Target, hydroxymethylpyrimidine/phosphomethylpyrimidine kinase (ThiD) from Aquifex aeolicus: MIALSIAGFDNSGGAGTLADIRTFKHFGIYGVAVITALAVQNTQKVYEVFPIPPDVVKEELKAIFEDFPIKGVKIGMLANKEIAEVVYETLKSKKTNFIVLDPVFRSKSGRELLSEEGVEFLKSEFIKIVDLITPNVPEAEILCGEEIKSLEDVKNCAQKIYSLGAKSVLIKGGHLKGNYAIDILYDGKSFYEFKAPKIAGKTPRGTGCVYSSAILANYLRHKDLIKAIKTAKDFITEAIKNSKKLGKGYEIMDF

Starting binder, a nanobody (VHH): EVQLVESGGRLVRTGGSLRLSCAASGRTFSDYYMGWFRQAPGKEREVVAAIYRSGGSTWHADFVKGRFTISRDNAKNTVYLQMNSLKPEDTAVYYCAADYSGYEFDYWGQGTQVTVSS

Backbone model:
Amino acid sequence: MIALSIAGFDNSGGAGTLADIRTFKHFGIYGVAVITALAVQNTQKVYEVFPIPPDVVKEELKAIFEDFPIKGVKIGMLANKEIAEVVYETLKSKKTNFIVLDPVFRSKSGRELLSEEGVEFLKSEFIKIVDLITPNVPEAEILCGEEIKSLEDVKNCAQKIYSLGAKSVLIKGGHLKGNYAIDILYDGKSFYEFKAPKIAGKTPRGTGCVYSSAILANYLRHKDLIKAIKTAKDFITEAIKNSKKLGKGYEIMDF
Amino acid sequence: EVQLVESGGRLVRTGGSLRLSCAASGRTFSDYYMGWFRQAPGKEREVVAAIYRSGGSTWHADFVKGRFTISRDNAKNTVYLQMNSLKPEDTAVYYCAADYSGYEFDYWGQGTQVTVSS
Repeated sequence: MIALSIAGFDNSGGAGTLADIRTFKHFGIYGVAVITALAVQNTQKVYEVFPIPPDVVKEELKAIFEDFPIKGVKIGMLANKEIAEVVYETLKSKKTNFIVLDPVFRSKSGRELLSEEGVEFLKSEFIKIVDLITPNVPEAEILCGEEIKSLEDVKNCAQKIYSLGAKSVLIKGGHLKGNYAIDILYDGKSFYEFKAPKIAGKTPRGTGCVYSSAILANYLRHKDLIKAIKTAKDFITEAIKNSKKLGKGYEIMDF
Repeated sequence: EVQLVESGGRLVRTGGSLRLSCAASGRTFSDYYMGWFRQAPGKEREVVAAIYRSGGSTWHADFVKGRFTISRDNAKNTVYLQMNSLKPEDTAVYYCAADYSGYEFDYWGQGTQVTVSS
């Protein structure tokens, strides 16, 4: 069972392709990678992000797909429209893959991680080949075009994102329920709630990357999206709890 | 990046009132969910109250419901915790926290001590 990570390279190891591959390995899935950008960063700061030339991304994809029977794809940071187009055109012809998109638009510090043109291309075209899209609340607001202020807003936004073409939508967070982190899945028919304890006092990097990669890995193992999300949610909660301050800044999930 | 500084913690009598403030530095304060947590000696940190980015929706733990009220002023980059009818069991370090994604609290203050005497 082989999964592909299409994401940026976080040289601190906390997020991006390194976190994705580590997550796949944890669940017994052989991981391969296509790098979309090089991030110069550590646990304190992102200094610079260098997009990979689109032609090089295309060649990375070509080399991987000609050699490996890819069963699933996790997509993170795409950087710009040109890279998003290359990824889209390649994956469009691979109808048997399960595609998880983590729609990374901005970093926590506000750095743009997908151009405005790239976001528009994602909403109008790319999303239509996606089996599961996993936005956080700000990302979901961009996708659905509305502010989320309540649980009802989360559900409405999930339905709007589904209508753009994704086969299923998992909105992470945005619901105030005490000590719980709550995610809402819309699969086109029903809503499902996934909750786990919020872990206070821990700020590990890469929680979105690890969560989406864990969902893909468990979907490939079980072919049951509900079970995959539940398993991944439990896993990410424990990984946050056990995260360690290995550098001078953010904790890293060491699993 | 957001920096959070709590203030207002002090010694108060049982039945008294106290307002905590948390000042945030950053132009995007209104993009964050805000929460108050507390930690008593030897106990795990627990959520007390939380508030949506716009201030429209709030949540309060059952053990403080009707006594504590979270609020925010986005123009002043400040979140508040009004604490009424204080009890000795409310004695704790109180922490302000910010959550950008709606999934986890990313930023934490250093805490402010509240002590409620019997």

The site on the target is mostly loops, including R106–S109, E147–S150, G173–N179 and the stretch from K198 to P204. Helices contribute residues such as P138, E141, T207, Y211 and I240, and a strand supplies K172. Numbering is sequential along each chain and follows no antibody scheme. All structures and outcomes here are computed rather than measured: a change in binding reflects how a structure prediction model rates that variant's interface.

Trial 1 makes W59→T in the binder's CDR2 and ranks about level with the start. The model cannot place either nanobody reliably on the target, so there are no contacts to compare. The starting design remains the running best.

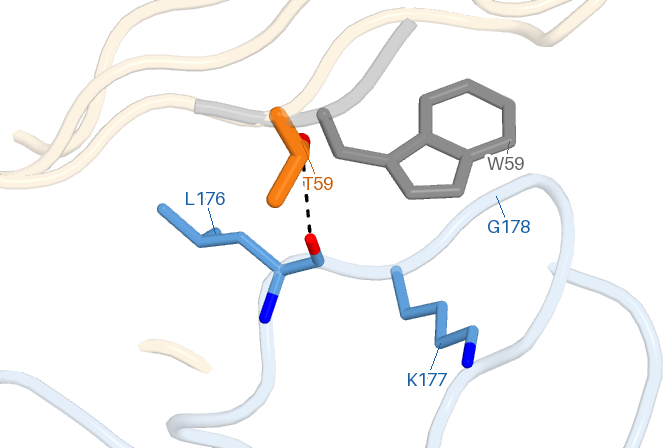
W59→T, with the old side chain in gray, the new one in orange and target L176, K177 and G178 in blue. Dashes in these pictures mark polar contacts in a single prediction; some don't hold up in repeat predictions, and the text doesn't count them.

Trial 2 makes Y33→A in CDR1, and predicted binding is far stronger. The nanobody now adopts a well-defined position, although A33 itself has no consistent contact with the target. The likely benefit is the removal of a bulky ring that kept the surfaces from fitting together. This variant becomes the running best.

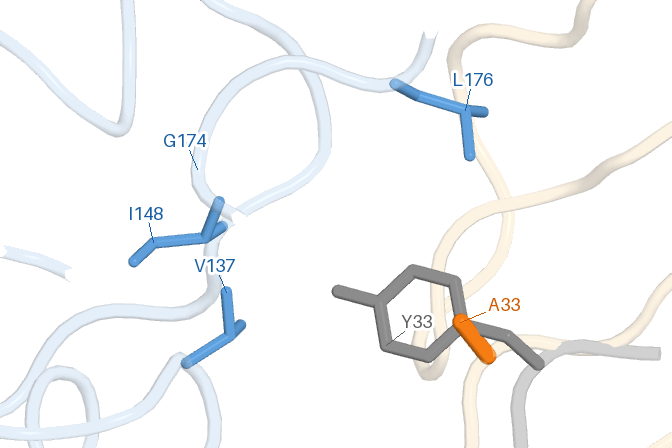
Y33→A with target V137, I148, G174 and L176.

Trial 3 makes A33→L and scores far below the running best. With leucine, the placement becomes uncertain again. Since neither tyrosine nor leucine gives a defined complex, position 33 seems to have room only for a small side chain. A33 stays.

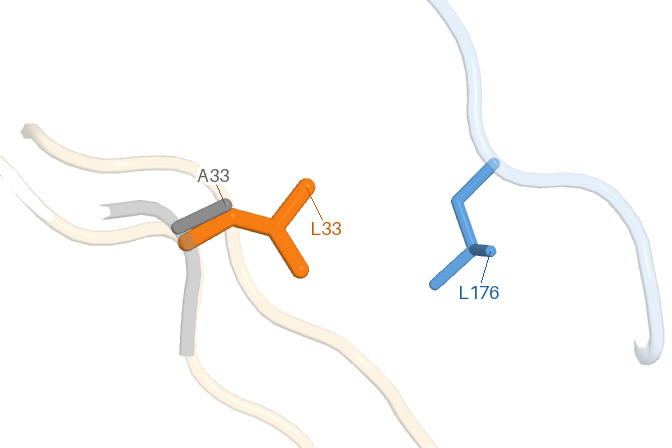
A33→L with target L176.

Trial 4, R27→S/A50→L/E104→L, is a better predicted binder. Binder R27 hydrogen-bonds to the backbone of target G110 but sits near the like charge of R106; serine removes that pairing and only brushes target S109. In CDR2, L50 extends alanine's contact with target L176 to K177. In CDR3, position 104 trades a salt bridge with target K108 for packing against T203, P204 and I240, a surface suited to a nonpolar side chain. Binder A33 also comes to rest on target L176. Reduced repulsion and added packing may both help, and all three substitutions are carried forward.

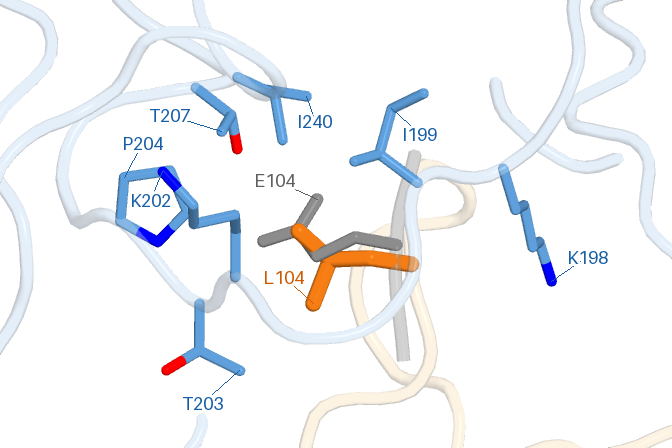
E104→L with target T203, P204, T207, I240 and their neighbours.

Trial 5 makes T28→R/D31→E/S101→E, and the modelled interaction gets much weaker. The three original residues touch the target only lightly. Binder R28 now hydrogen-bonds to the backbone of target S107 and K108, and binder E101 lies against K108 and bonds to T207. E31, like the aspartate before it, grazes target P138. Elsewhere, binder S54 leaves target E147, and binder Y100 loses its bond to the target R106 backbone. The contacts do not clearly explain so large a drop, and the set is discarded.

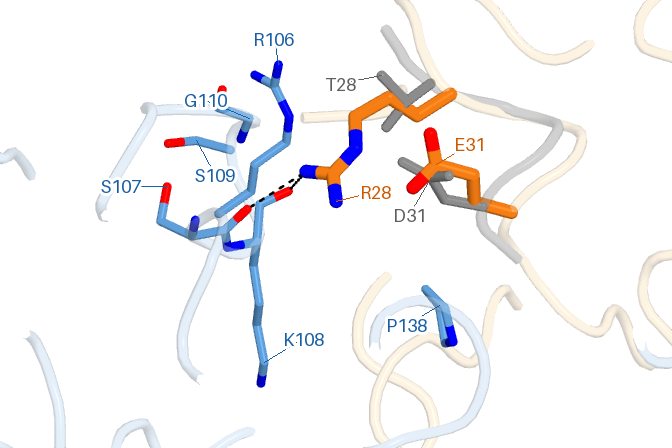
T28→R/D31→E with target R106–G110 and P138.

Trial 6, S27→F/L50→Y, ranks far lower than the running best. Binder S27's light touch on target S109 and L50's packing on target L176 and K177 give way to a complex the model cannot settle. Either ring could be crowding the interface, but the trial does not separate them. Neither is kept.

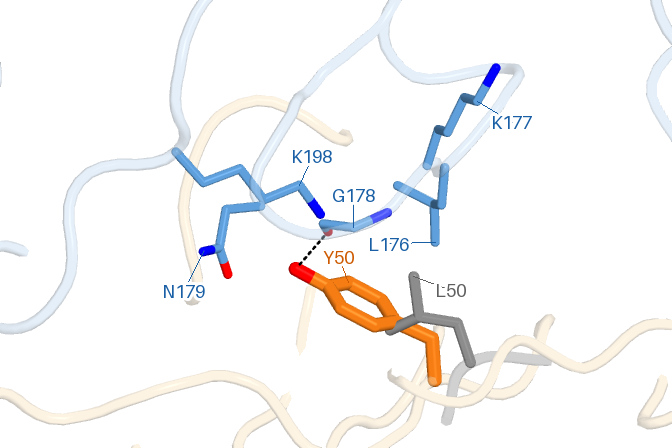
L50→Y with target L176–N179 and K198.

Trial 7, S27→F/L50→A/S57→R, is a much poorer predicted binder. F27 finds no regular partner, and A50 retains target L176 but no longer reaches K177. Binder S57 hydrogen-bonds to the backbone of target K149 and rests on S150, whereas arginine only skims them. Binder Y52 also swaps its bond to the target L151 backbone for one to L176. A loosened CDR2 is a plausible cause, though F27, shared with trial 6, cannot be cleared. The running best is unchanged.

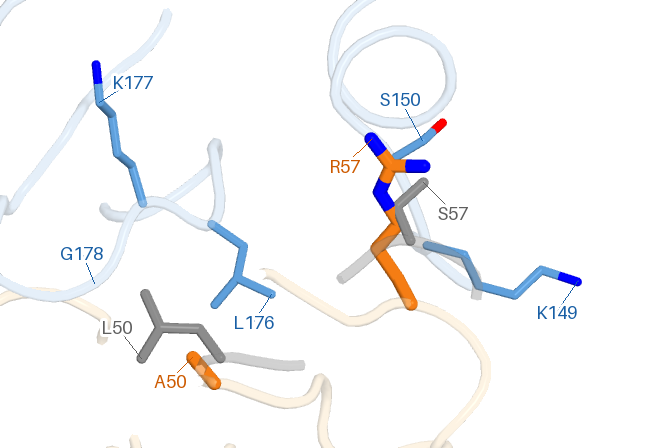
L50→A/S57→R with target K149, S150 and L176–G178.

Trial 8 makes T28→R/S57→D/S101→E, and predicted binding is about the same. D57 preserves the main-chain hydrogen bond with target K149 and the packing on S150. Binder R28 sits near the positive target R106, and binder E101 lies against target K108. Trial 5 shares two of these substitutions, so its drop may come from D31→E, unless S57→D compensates here. Nothing is carried forward.

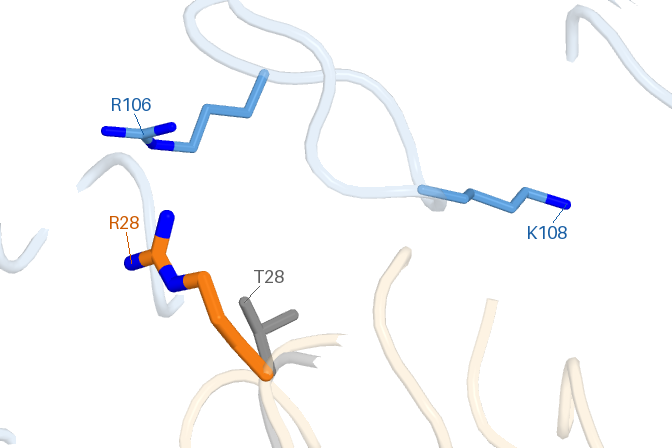
T28→R with target R106 and K108.

Trial 9, S54→Y/G56→Y/L104→Q/F105→D, scores far below the running best. Y54 loses serine's contact with target E147, while Y56 adds packing on target K149 and S150 and a bond to the G174 backbone. Q104 bonds to the backbone of target P204 but gives up I240. D105 makes only glancing contacts where phenylalanine lies against target K198. The new polar contacts may not repay the lost nonpolar packing in CDR3, although the added bulk in CDR2 could also matter. All four are dropped.

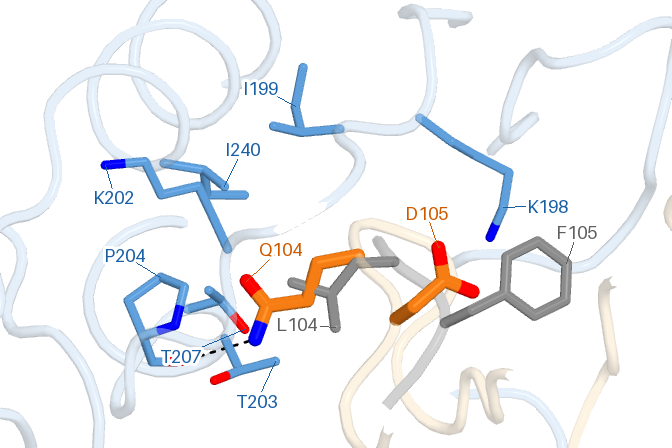
L104→Q/F105→D with target K198, T203, P204, I240 and their neighbours.

Trial 10 makes T28→E/S57→E/A61→D/S101→E/L104→F, and the modelled interaction gets stronger. F104 keeps leucine's partners and adds target T207, while binder Y103 gains packing on target I240 and a main-chain bond with I199. Binder E57 holds on to target K149 and S150 and adds a bond to the L151 backbone, and binder E101 hydrogen-bonds to target N136. E28 and D61 have no lasting contacts. Some hydrogen bonds are lost elsewhere, so fuller packing and the new bonds presumably outweigh them. No single substitution can take the credit, and all five enter the running best.

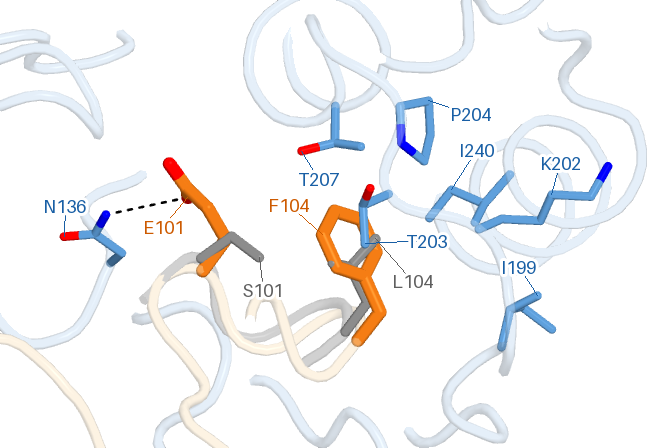
S101→E/L104→F with target N136, T203, P204, T207, I240 and their neighbours.

Trial 11, Y103→F/Y107→H, ranks about even with the running best. Binder Y103 sits against target T207, Y211 and I240. Without the hydroxyl, the ring also reaches target K172 and I236, but the main-chain bond with I199 goes. H107 loses tyrosine's faint contact with target K108. These gains and losses may cancel, and neither substitution is adopted here.

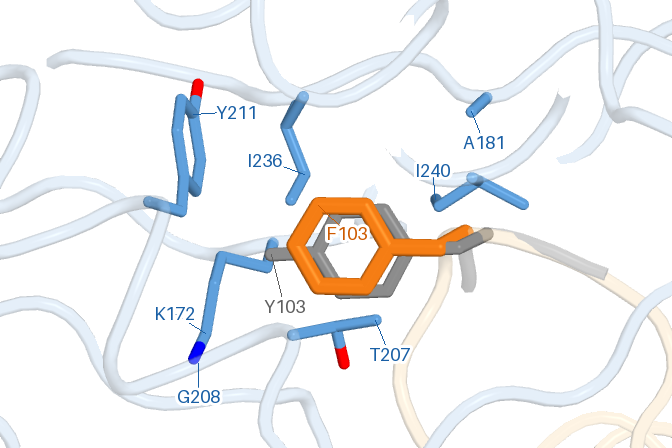
Y103→F with target K172, T207, Y211, I236, I240 and their neighbours.

Trial 12 makes D61→A/Y107→H and leaves predicted binding essentially unchanged. Framework position 61 makes no steady contact as either residue, and position 107 again gives up only a light touch on target K108. Both appear peripheral, which suggests that D61 contributes little in trial 10. The running best stands.

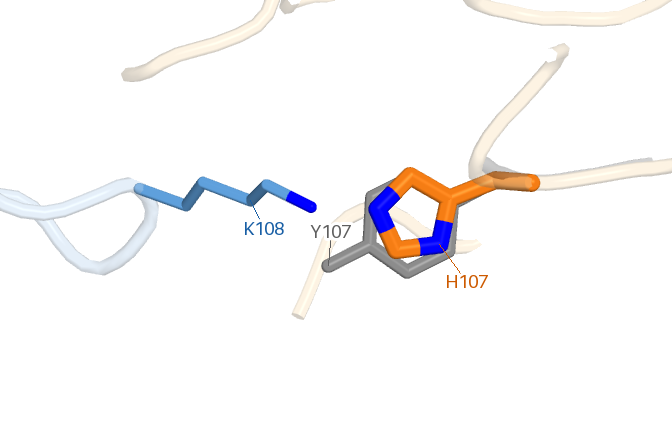
Y107→H with target K108.

Trial 13 makes G102→L in CDR3, and predicted binding is weaker. Glycine just grazes target G173, A181 and K198, whereas leucine presses against N136, K172 and G173. Binder E101 gains salt bridges to target K108 and R205, but binder V47, R53 and Y103 lose packing on target N179, E141 and Y211, respectively. The larger, less flexible residue probably shifts the nanobody enough to disturb contacts across the site. G102 stays.

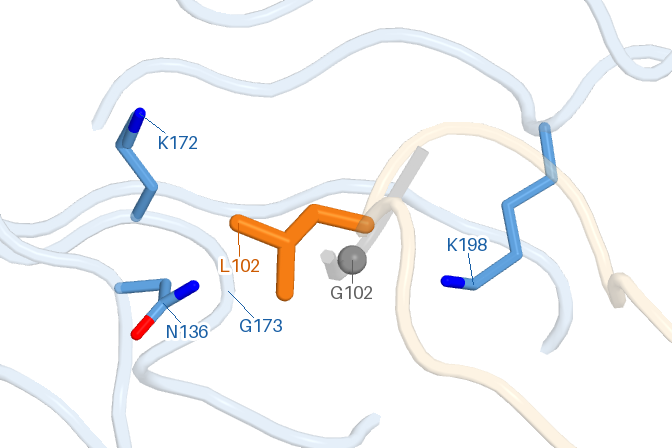
G102→L with target N136, K172, G173 and K198.

Trial 14, D61→A/Y103→F/Y107→H, scores on a par with the running best. F103 again exchanges the bond with target I199 for wider packing, and A61 and H107 form no stable contacts. Binder E1 picks up a salt bridge with target R205 and a hydrogen bond to target Y250, without evident benefit. The set is not kept.

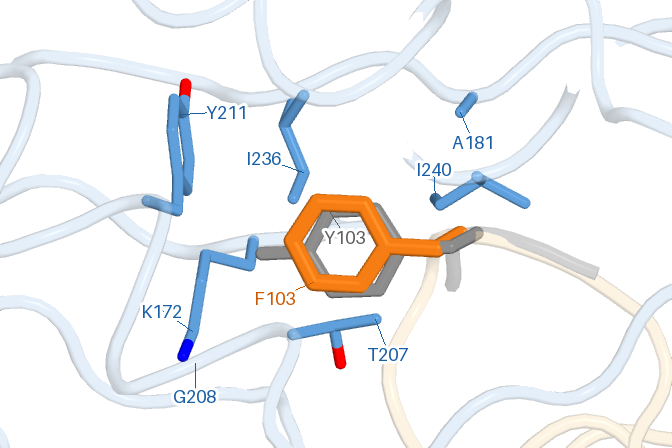
Y103→F with target residues including K172, Y211, I236 and I240.

Trial 15, E28→T/D31→I/Y103→F, is about as good a predicted binder as the running best. Position 28 remains without a steady partner, I31 lies against target K108 instead of grazing P138, and F103 repeats its wider packing. Binder Y32, S54 and Y100 gain hydrogen bonds, but binder A33 leaves target L176 and binder Y52 loses its bond to target L151. The exchange appears even, and the running best is retained.

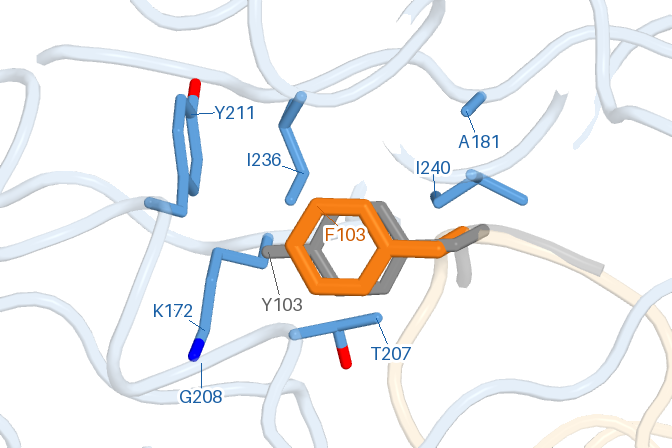
Y103→F with target K172, A181, T207, G208, Y211, I236 and I240.

Trial 16, E28→T/Y103→F, ranks slightly higher. T28 brushes target R106 where glutamate has no steady contact, and F103 again adds target K172 and I236. Binder Y32 bonds to the backbone of target K108, and binder S54 to target E141, this time with the A33 and Y52 contacts intact. The only sequence difference from trial 15 is D31, which hints at a small preference for aspartate over isoleucine. Both substitutions join the running best.

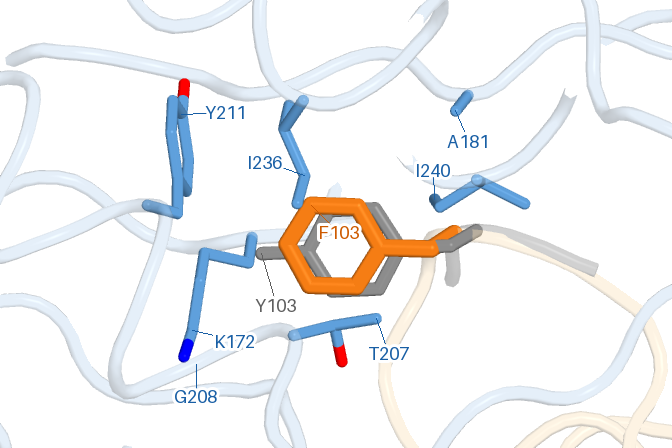
Y103→F with target residues including K172, T207, Y211, I236 and I240.

Trial 17 makes S54→N in CDR2, and the modelled interaction holds steady. Asparagine, like serine, hydrogen-bonds to target E141 and lies against E147 and K149, so either small polar residue seems to serve. S54 stays.

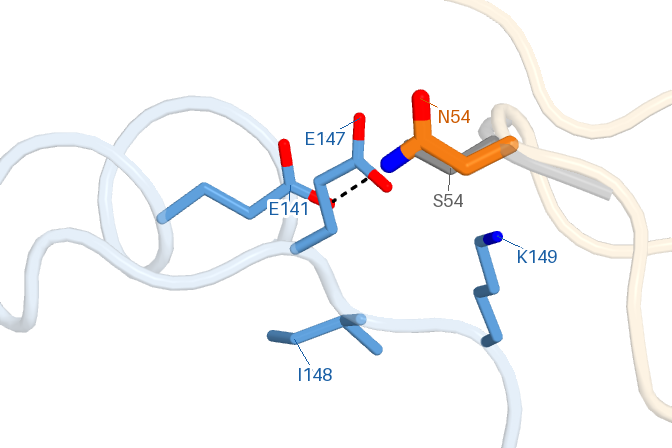
S54→N with target E141, E147, I148 and K149.

The best design overall comes from trial 16 and carries R27→S/Y33→A/A50→L/S57→E/A61→D/S101→E/Y103→F/E104→F. It ranks far higher than the start, and its interface is predicted with confidence.

Its sequence: EVQLVESGGRLVRTGGSLRLSCAASGSTFSDYAMGWFRQAPGKEREVVALIYRSGGETWHDDFVKGRFTISRDNAKNTVYLQMNSLKPEDTAVYYCAADYEGFFFDYWGQGTQVTVSS

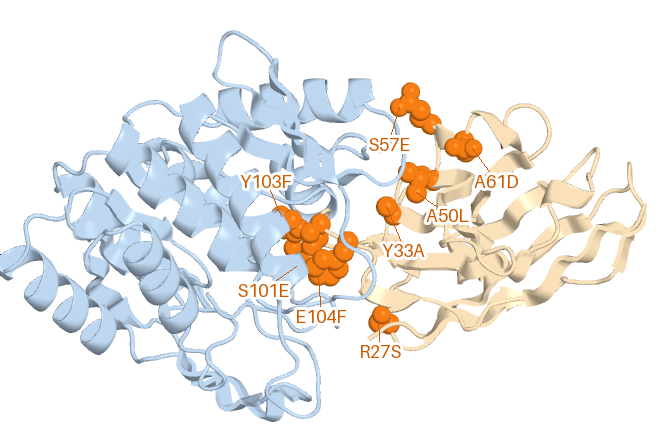
The final complex, with the target in pale blue, the binder in pale orange and the side chains that differ from the start as orange spheres.

Against this target, the predictions favor a small residue at binder position 33, where alanine gives the clearest single gain, and glycine over leucine at 102. They also favor nonpolar rings in CDR3: F103 against target K172, T207, Y211, I236 and I240, F104 against target T203, P204, T207 and I240, and F105 along target K198. Support for the last two comes from combined substitutions, and tyrosine does nearly as well at 103.

In the favored model, binder A33, V47, L50, Y52 and W59 cover the target's L176–N179 loop with nonpolar or aromatic side chains. Position 57 pairs with the backbone of target K149, as serine, aspartate and glutamate all allow, and a small polar residue at 54 bonds to target E141. Salt bridges join binder D31, D99 and D106 to target R106, K198 and K108, respectively, and binder R53 to target E141, though of these only D31 is varied.

The predictions argue against bulk at 33 or 102. Less certainly, because these come only in combinations, they disfavor phenylalanine at 27, glutamate at 31, tyrosine at 50, 54 or 56, arginine at 57, and polar residues at 104 and 105.